Biochemist: How does this starting nanobody sit on its target, the Methylococcus UPF0250 protein GNH96_02860?

Target: MSLDELLDFPCEFPIKVFGSAEGGFAASVEAAVRLAAPELEEVSVTVRASGGGRFVAVTVTITASSQAQIEAIYGRIGTLPGVLMVL

Nanobody: QVQLAETGGGLVQPGGARTLSCAASESVLNLALMGWYRQAPGKPRELVAEILRNGYIVYGDSLKGRFTISRDNAANTVNLQMNNLAPEDTALYYCNAVWLEDDDLVDYWGQGTQVTVSS

Predicted structure:
């Protein structure tokens, strides 16, 4: 079953990325999102501590326009150093 | 609750080898990483090696290629092969694992297994 069958685009779509607590991880995630989908205008980024401060959870919320856009974003995020899990 | 059980420690002669093993009580389904740290008396705990969910491996800076980490997902274990051991490798070796639980990463640590390299 494809995302086109589950979602009505455009829609608000949150992407959660767990990684190291090193400075700049959240910025790297946002940059990866924007490179994969340069047509995006607004991107909401929130960051919280995870694992007692050893890690961070970065939530990037976009207005997704298609399944292909979402797949491109996940693909780009997956190439970043320091990514532990992407949900 | 994840439990980690280390085995393989003990006394070894210089130049010798040891394999440490760490068994996790839970399946690796939500595992983010497993690895090994060590702590010698009077020194801070340091990374020895870790293996991430996707198989990527990070080694600590001071190991000079003497140590190899591997993971057996069917057995829920991570192994550390240590070769050409020297007195500076004497330390308490800790298994570390990180699981995704309830939308958060949770650290787990074993009690540690002592490796002593005789002088």

Structural biologist: Its CDR3 lies across the target's hydrophobic Phe18, Phe55, Met85 and Leu87, pairing aspartates with target Lys16 and Arg48. Binder Tyr37, Glu50, Asn96 and Asp107 surround the target's loop residue Arg54. All structures and binding outcomes here are computed, not measured. Numbering is sequential along each chain, and residues are the binder's unless assigned to the target.

Biochemist: Glu50 and Asn96 engage target Arg54, and Asp103 pairs with target Lys16 and Arg48. Should Glu50→Ile/Asn96→Trp/Asp103→Tyr enhance or reduce affinity?

Structural biologist: It is expected to reduce it sharply. No reliable binding mode emerges, perhaps because hydrophobic groups replace the polar partners of basic residues.

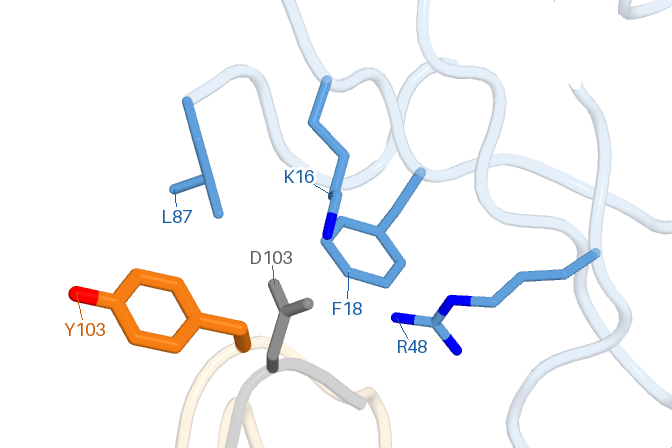
Asp103→Tyr, overlaid on the parent's pose, with the old side chain gray, the new orange, and target Lys16, Phe18, Arg48 and Leu87 blue. Here and below, any dashes link polar atoms that lie close in one sampled model; the text goes by what most predictions agree on, which may be fewer bonds.

Biochemist: Leu100 rests on target Phe18, Met85 and Leu87, while Asp107 salt-bridges target Arg54. What is the expected outcome of Leu100→Tyr/Asp107→Gln?

Structural biologist: Probably improved binding, and this becomes the parent sequence. Tyr100 covers the same patch, while Gln107 hydrogen-bonds to the target's Arg54 and Gly51 backbone. Either the broader ring or the added backbone bond could help.

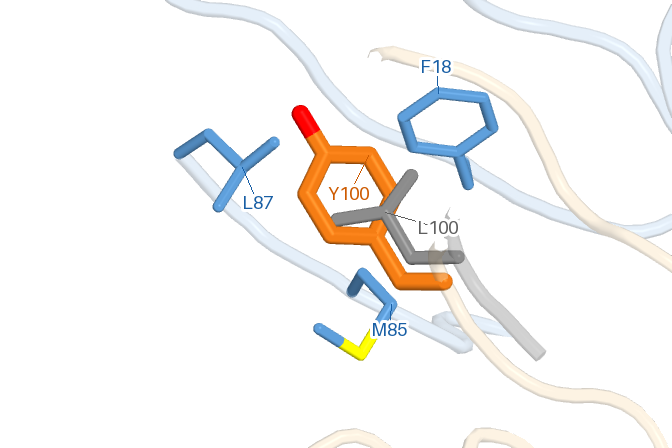
Leu100→Tyr beside target Phe18, Met85 and Leu87.

Biochemist: Arg53 leans on target Met85, and Tyr56 has no lasting contact. Does Arg53→Ile/Tyr56→Arg weaken binding?

Structural biologist: No, predicted binding looks unaffected, so the parent stays. Ile53 loses contact, Arg56 grazes target Leu80 through Val83, and Ala32 gains target Leu84. These shifts may cancel.

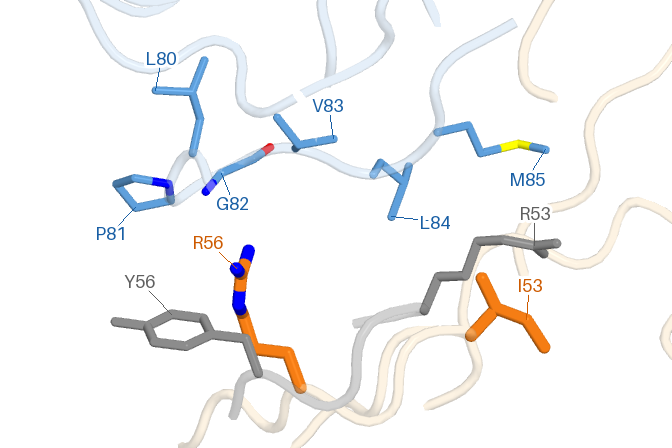
Arg53→Ile/Tyr56→Arg beside target Leu80 through Met85.

Biochemist: Leu52 sits against target Gly82 and Leu84. Could Leu52→Lys/Tyr56→Arg boost binding?

Structural biologist: No, modelled binding stays level, and neither mutation is kept. Lys52 retains target Leu84, presumably through its hydrocarbon stem. Arg56 hydrogen-bonds to the target's Leu80 backbone without evident net benefit.

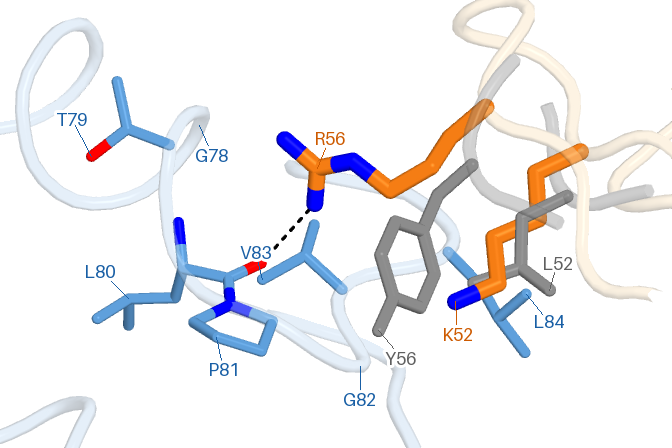
Leu52→Lys/Tyr56→Arg beside target Gly78 through Leu84.

Biochemist: Leu31 brushes target Met85, and Asn96 hydrogen-bonds to target Arg54. Does Leu31→Met/Asn96→Thr give better affinity than the parent sequence?

Structural biologist: No, poorer predicted affinity. Neither new residue holds a contact, Leu33 leaves target Phe55, and Gln107 loses target Gly51. Threonine may be too short to reach the arginine.

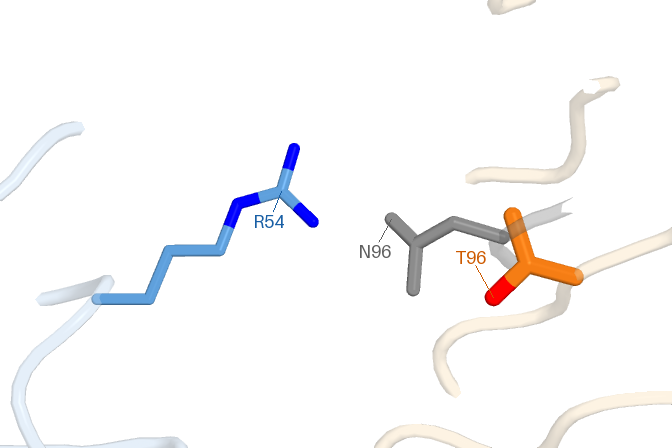
Asn96→Thr beside target Arg54.

Biochemist: Leu105 lies on target Phe18 and Phe55, its backbone bonding to target Ser50 and Gly51. How does Arg53→Thr/Leu105→Ala/Gln107→Arg, which also replaces partners of target Met85 and Arg54, affect recognition?

Structural biologist: Predicted recognition suffers badly, with no dependable placement. Alanine plausibly leaves a hydrophobic gap, and Arg107 may repel target Arg54.

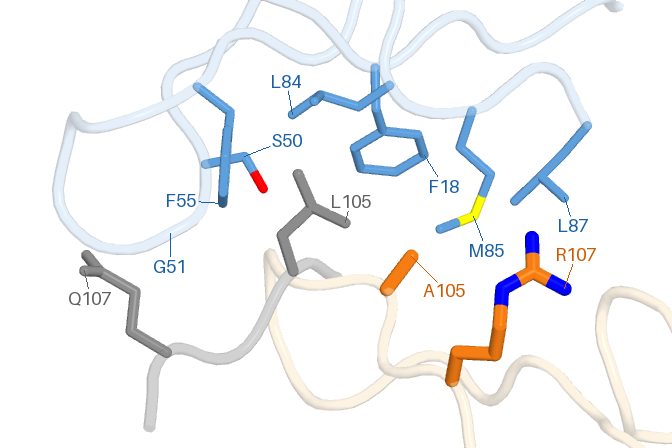
Leu105→Ala/Gln107→Arg beside target Phe18, Ser50, Gly51 and Phe55.

Biochemist: Leu52, Arg53 and Val98 contact target Leu84, Met85 and Phe55, respectively. Is Leu52→Arg/Arg53→Lys/Val98→Ile expected to raise or lower affinity?

Structural biologist: It is expected to lower it greatly. Arg52 and Ile98 keep those partners, but Lys53 disengages. Asp103 loses its salt bridge to target Arg48, and Gln107 its bond to target Gly51. The bulkier isoleucine might displace CDR3, though its effect isn't isolated.

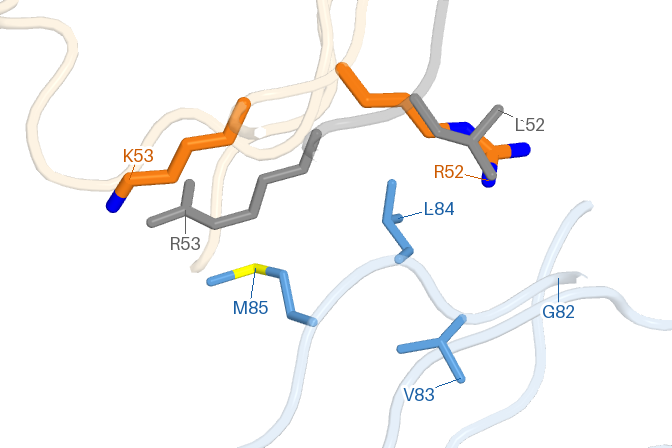
Leu52→Arg/Arg53→Lys beside target Gly82 through Met85.

Biochemist: Leu33 touches target Phe55, and Asp103 bridges target Lys16 and Arg48. What should we expect from Leu33→Glu/Asp103→Gln?

Structural biologist: Much diminished binding is predicted. Glu33 reaches target Arg54 and Leu84, but Gln103 keeps only its backbone bond to target Arg48, and Leu52 and Gln107 each lose a contact. Glu33's new salt bridge apparently cannot offset those losses.

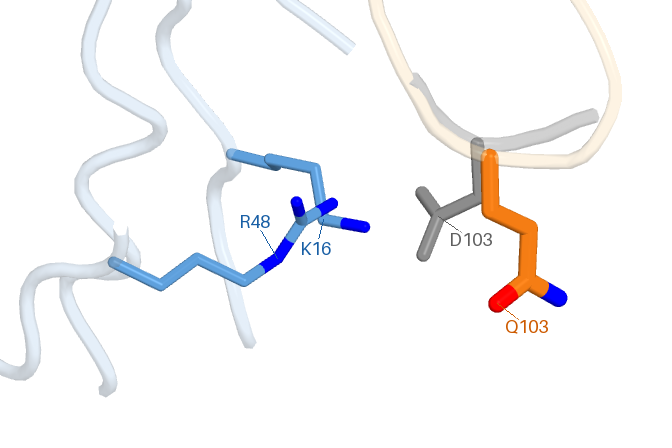
Asp103→Gln beside target Lys16 and Arg48.

Biochemist: Tyr56, Val58 and Trp99 all lack stable target contacts. Does Tyr56→Arg/Val58→Thr/Trp99→His weaken binding?

Structural biologist: No, it strengthens predicted binding, giving the new parent sequence. Arg56 skims target Leu80 through Val83, while Thr58 and His99 remain unengaged. Ala32 and Leu105 gain target Leu84, as Ala32 and Arg53 loosen from target Met85 and Leu33 from target Phe55. The mutated residues' own contacts don't explain the gain.

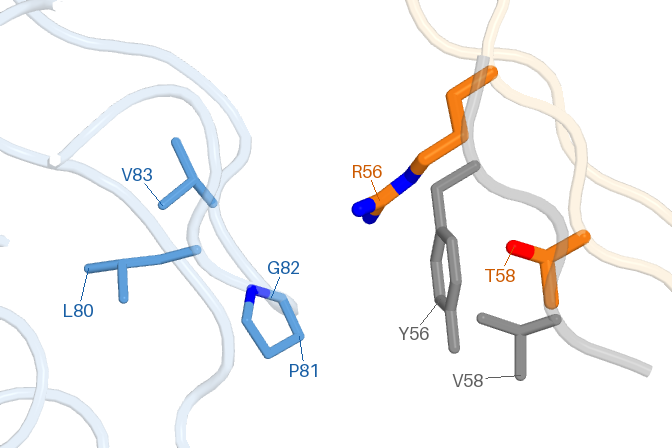
Tyr56→Arg/Val58→Thr beside target Leu80 through Val83.

Biochemist: Asn96 and Asp103 hold basic target residues, and Leu105 now covers target Phe18, Phe55 and Leu84. Could Asn96→Ser/Asp103→Ser/Leu105→Val boost binding?

Structural biologist: No, predicted binding falls steeply, and no convincing complex forms. The smaller side chains probably sacrifice both charge pairing and packing.

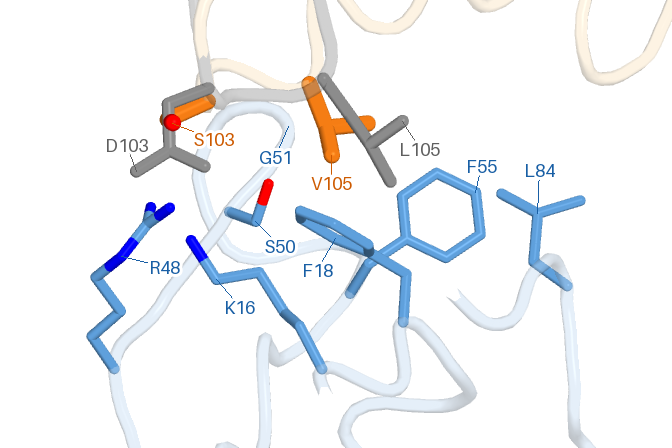
Asp103→Ser/Leu105→Val, overlaid on the parent's pose, beside target Lys16, Phe18, Arg48 and Phe55.

Biochemist: Leu52 contacts target Leu84, and Arg53 now only brushes target Met85. Does Leu52→Lys/Arg53→Ile improve on the parent's affinity?

Structural biologist: No, computed affinity is about equal, so the parent stands. Lys52 keeps target Leu84, and Ile53 grazes it. Arg56 bonds to the backbone of target Gly78 and Thr79, but such bonds may merely replace ones to water.

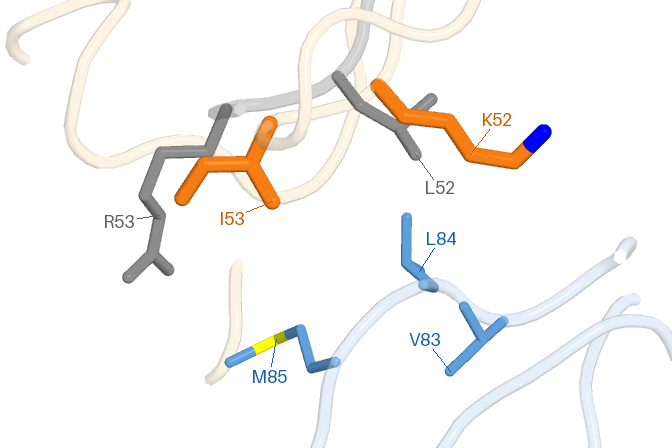
Leu52→Lys/Arg53→Ile beside target Val83, Leu84 and Met85.

Biochemist: Ile57 has no persistent target contact. Can you help me understand how Leu52→Lys/Arg53→Ile/Ile57→Leu affects recognition?

Structural biologist: Modelled recognition is essentially the same, and this design is set aside. Lys52 meets target Leu84, Ile53 skims target Leu84 and Met85, and Leu57 stays unengaged. Arg56 bonds to the target's Leu80 backbone. This edge seems fairly tolerant.

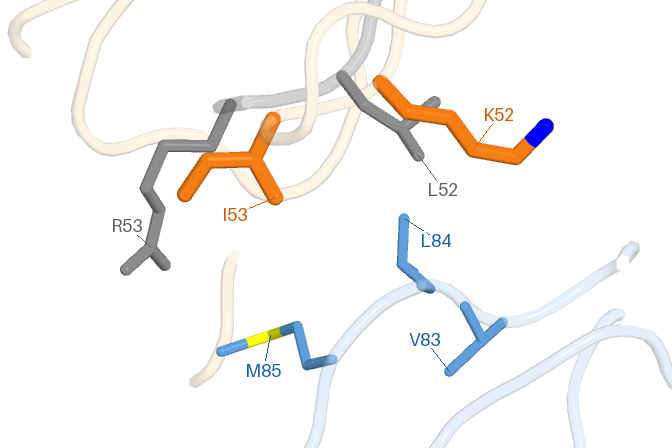
Leu52→Lys/Arg53→Ile near target Val83 through Met85.

Biochemist: Arg53 grazes target Met85, Val98 meets target Phe55, and Asp104 bonds to target Arg48 and Ser50. Should Arg53→Phe/Val98→Ala/Asp104→Thr enhance or reduce affinity?

Structural biologist: A large reduction is expected, and the nanobody can't be placed reliably. Removing an acid while shrinking a hydrophobic contact may undermine CDR3's grip.

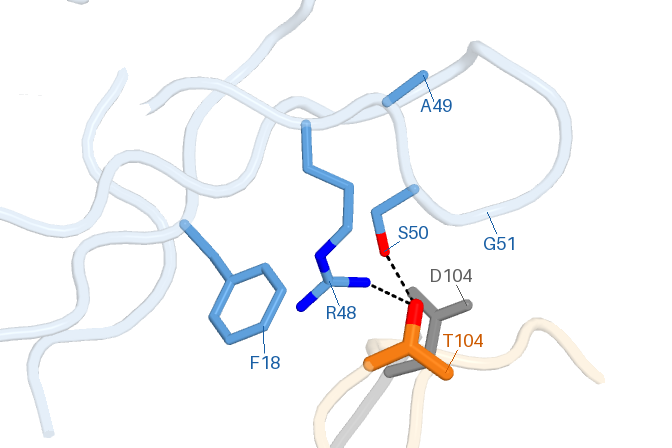
Asp104→Thr beside target Phe18 and Arg48 through Gly51.

Biochemist: Arg56 skims the target's Leu80 loop, and Gln107 bonds to target Gly51 and Arg54. What is the expected outcome of Arg56→Tyr/Gln107→Glu?

Structural biologist: Probably diminished binding. Tyr56 loses the loop, and Glu107 salt-bridges target Arg54 but drops the backbone bond. Unlike glutamine, a carboxylate cannot donate a hydrogen bond, which may matter, though either mutation could be responsible.

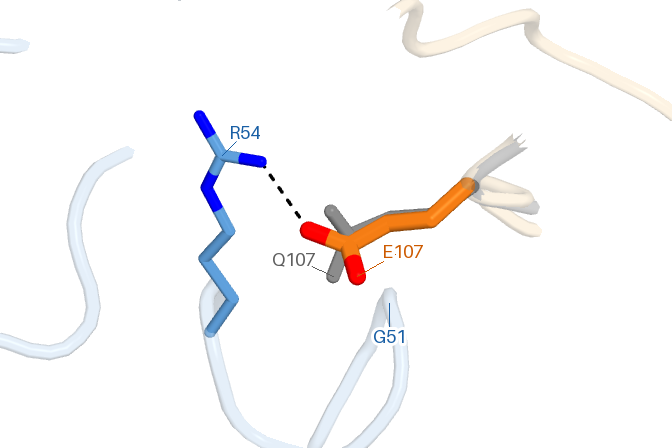
Gln107→Glu beside target Gly51 and Arg54.

Biochemist: Leu33 now rests on target Leu84, while Asp104 holds target Arg48 and Ser50. Does Leu33→Met/Asp104→Tyr weaken binding?

Structural biologist: Yes, severely in the prediction. Met33 touches target Phe55 and Leu84, but Tyr104 merely lies against target Arg48. The lost salt bridge and hydrogen bond seem the likelier cause.

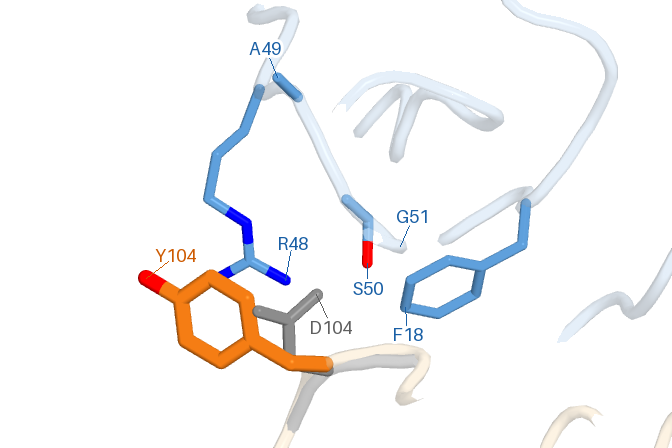
Asp104→Tyr beside target Phe18 and Arg48 through Gly51.

Biochemist: Leu33 and Leu52 both press against target Leu84. Could Leu33→Val/Leu52→Ala boost binding?

Structural biologist: No, it is predicted to reduce it. Val33 keeps that contact, but Ala52 hardly reaches, suggesting this patch needs longer side chains.

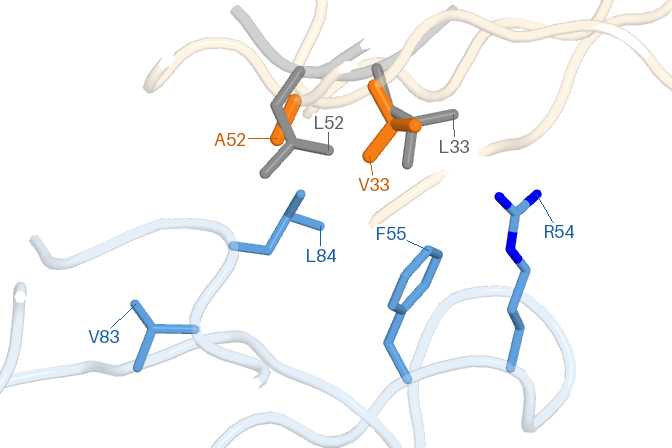
Leu33→Val/Leu52→Ala beside target Arg54, Phe55, Val83 and Leu84.

Biochemist: Tyr100 covers target Phe18, Met85 and Leu87, and Gln107 links target Gly51 and Arg54. Does reverting with Tyr100→Leu/Gln107→Asp give better affinity than the parent sequence?

Structural biologist: No, poorer computed affinity. Leu100 covers the same patch. Asp107 pairs with target Arg54 but lacks the backbone bond, and Glu50 loses its salt bridge, so the acids may compete. The two mutations' effects remain entangled.

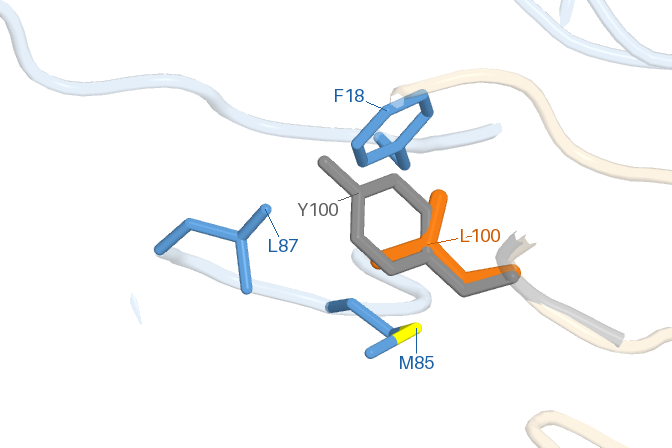
Tyr100→Leu beside target Phe18, Met85 and Leu87.

Biochemist: Which design is best overall?

Structural biologist: The one carrying Tyr56→Arg/Val58→Thr/Trp99→His/Leu100→Tyr/Asp107→Gln. It is predicted to bind far better than the start, with moderate confidence in its interface.

Its sequence: QVQLAETGGGLVQPGGARTLSCAASESVLNLALMGWYRQAPGKPRELVAEILRNGRITYGDSLKGRFTISRDNAANTVNLQMNNLAPEDTALYYCNAVHYEDDDLVQYWGQGTQVTVSS

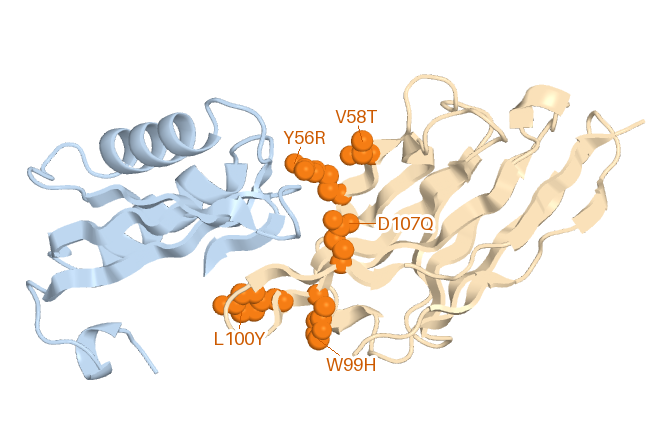
The final complex, with the target pale blue, the binder pale orange, and side chains differing from the start as orange spheres.

Biochemist: What does this target want from a binder?

Structural biologist: The predictions favor acids at 103 and 104 facing the target's Lys16 and Arg48 patch, and Tyr37, Glu50, Asn96 and a neutral Gln107 around target Arg54. They favor Val98, Tyr100 and Leu105 over the hydrophobic strands, with enough hydrocarbon at 33 and 52 to reach target Leu84. Position 53 looks more permissive.

Because the mutations come in groups, these individual preferences are inferences. The predictions argue against removing either aspartate, replacing Asn96 or Val98, shrinking Leu52 or Leu105, or putting a charge at 107.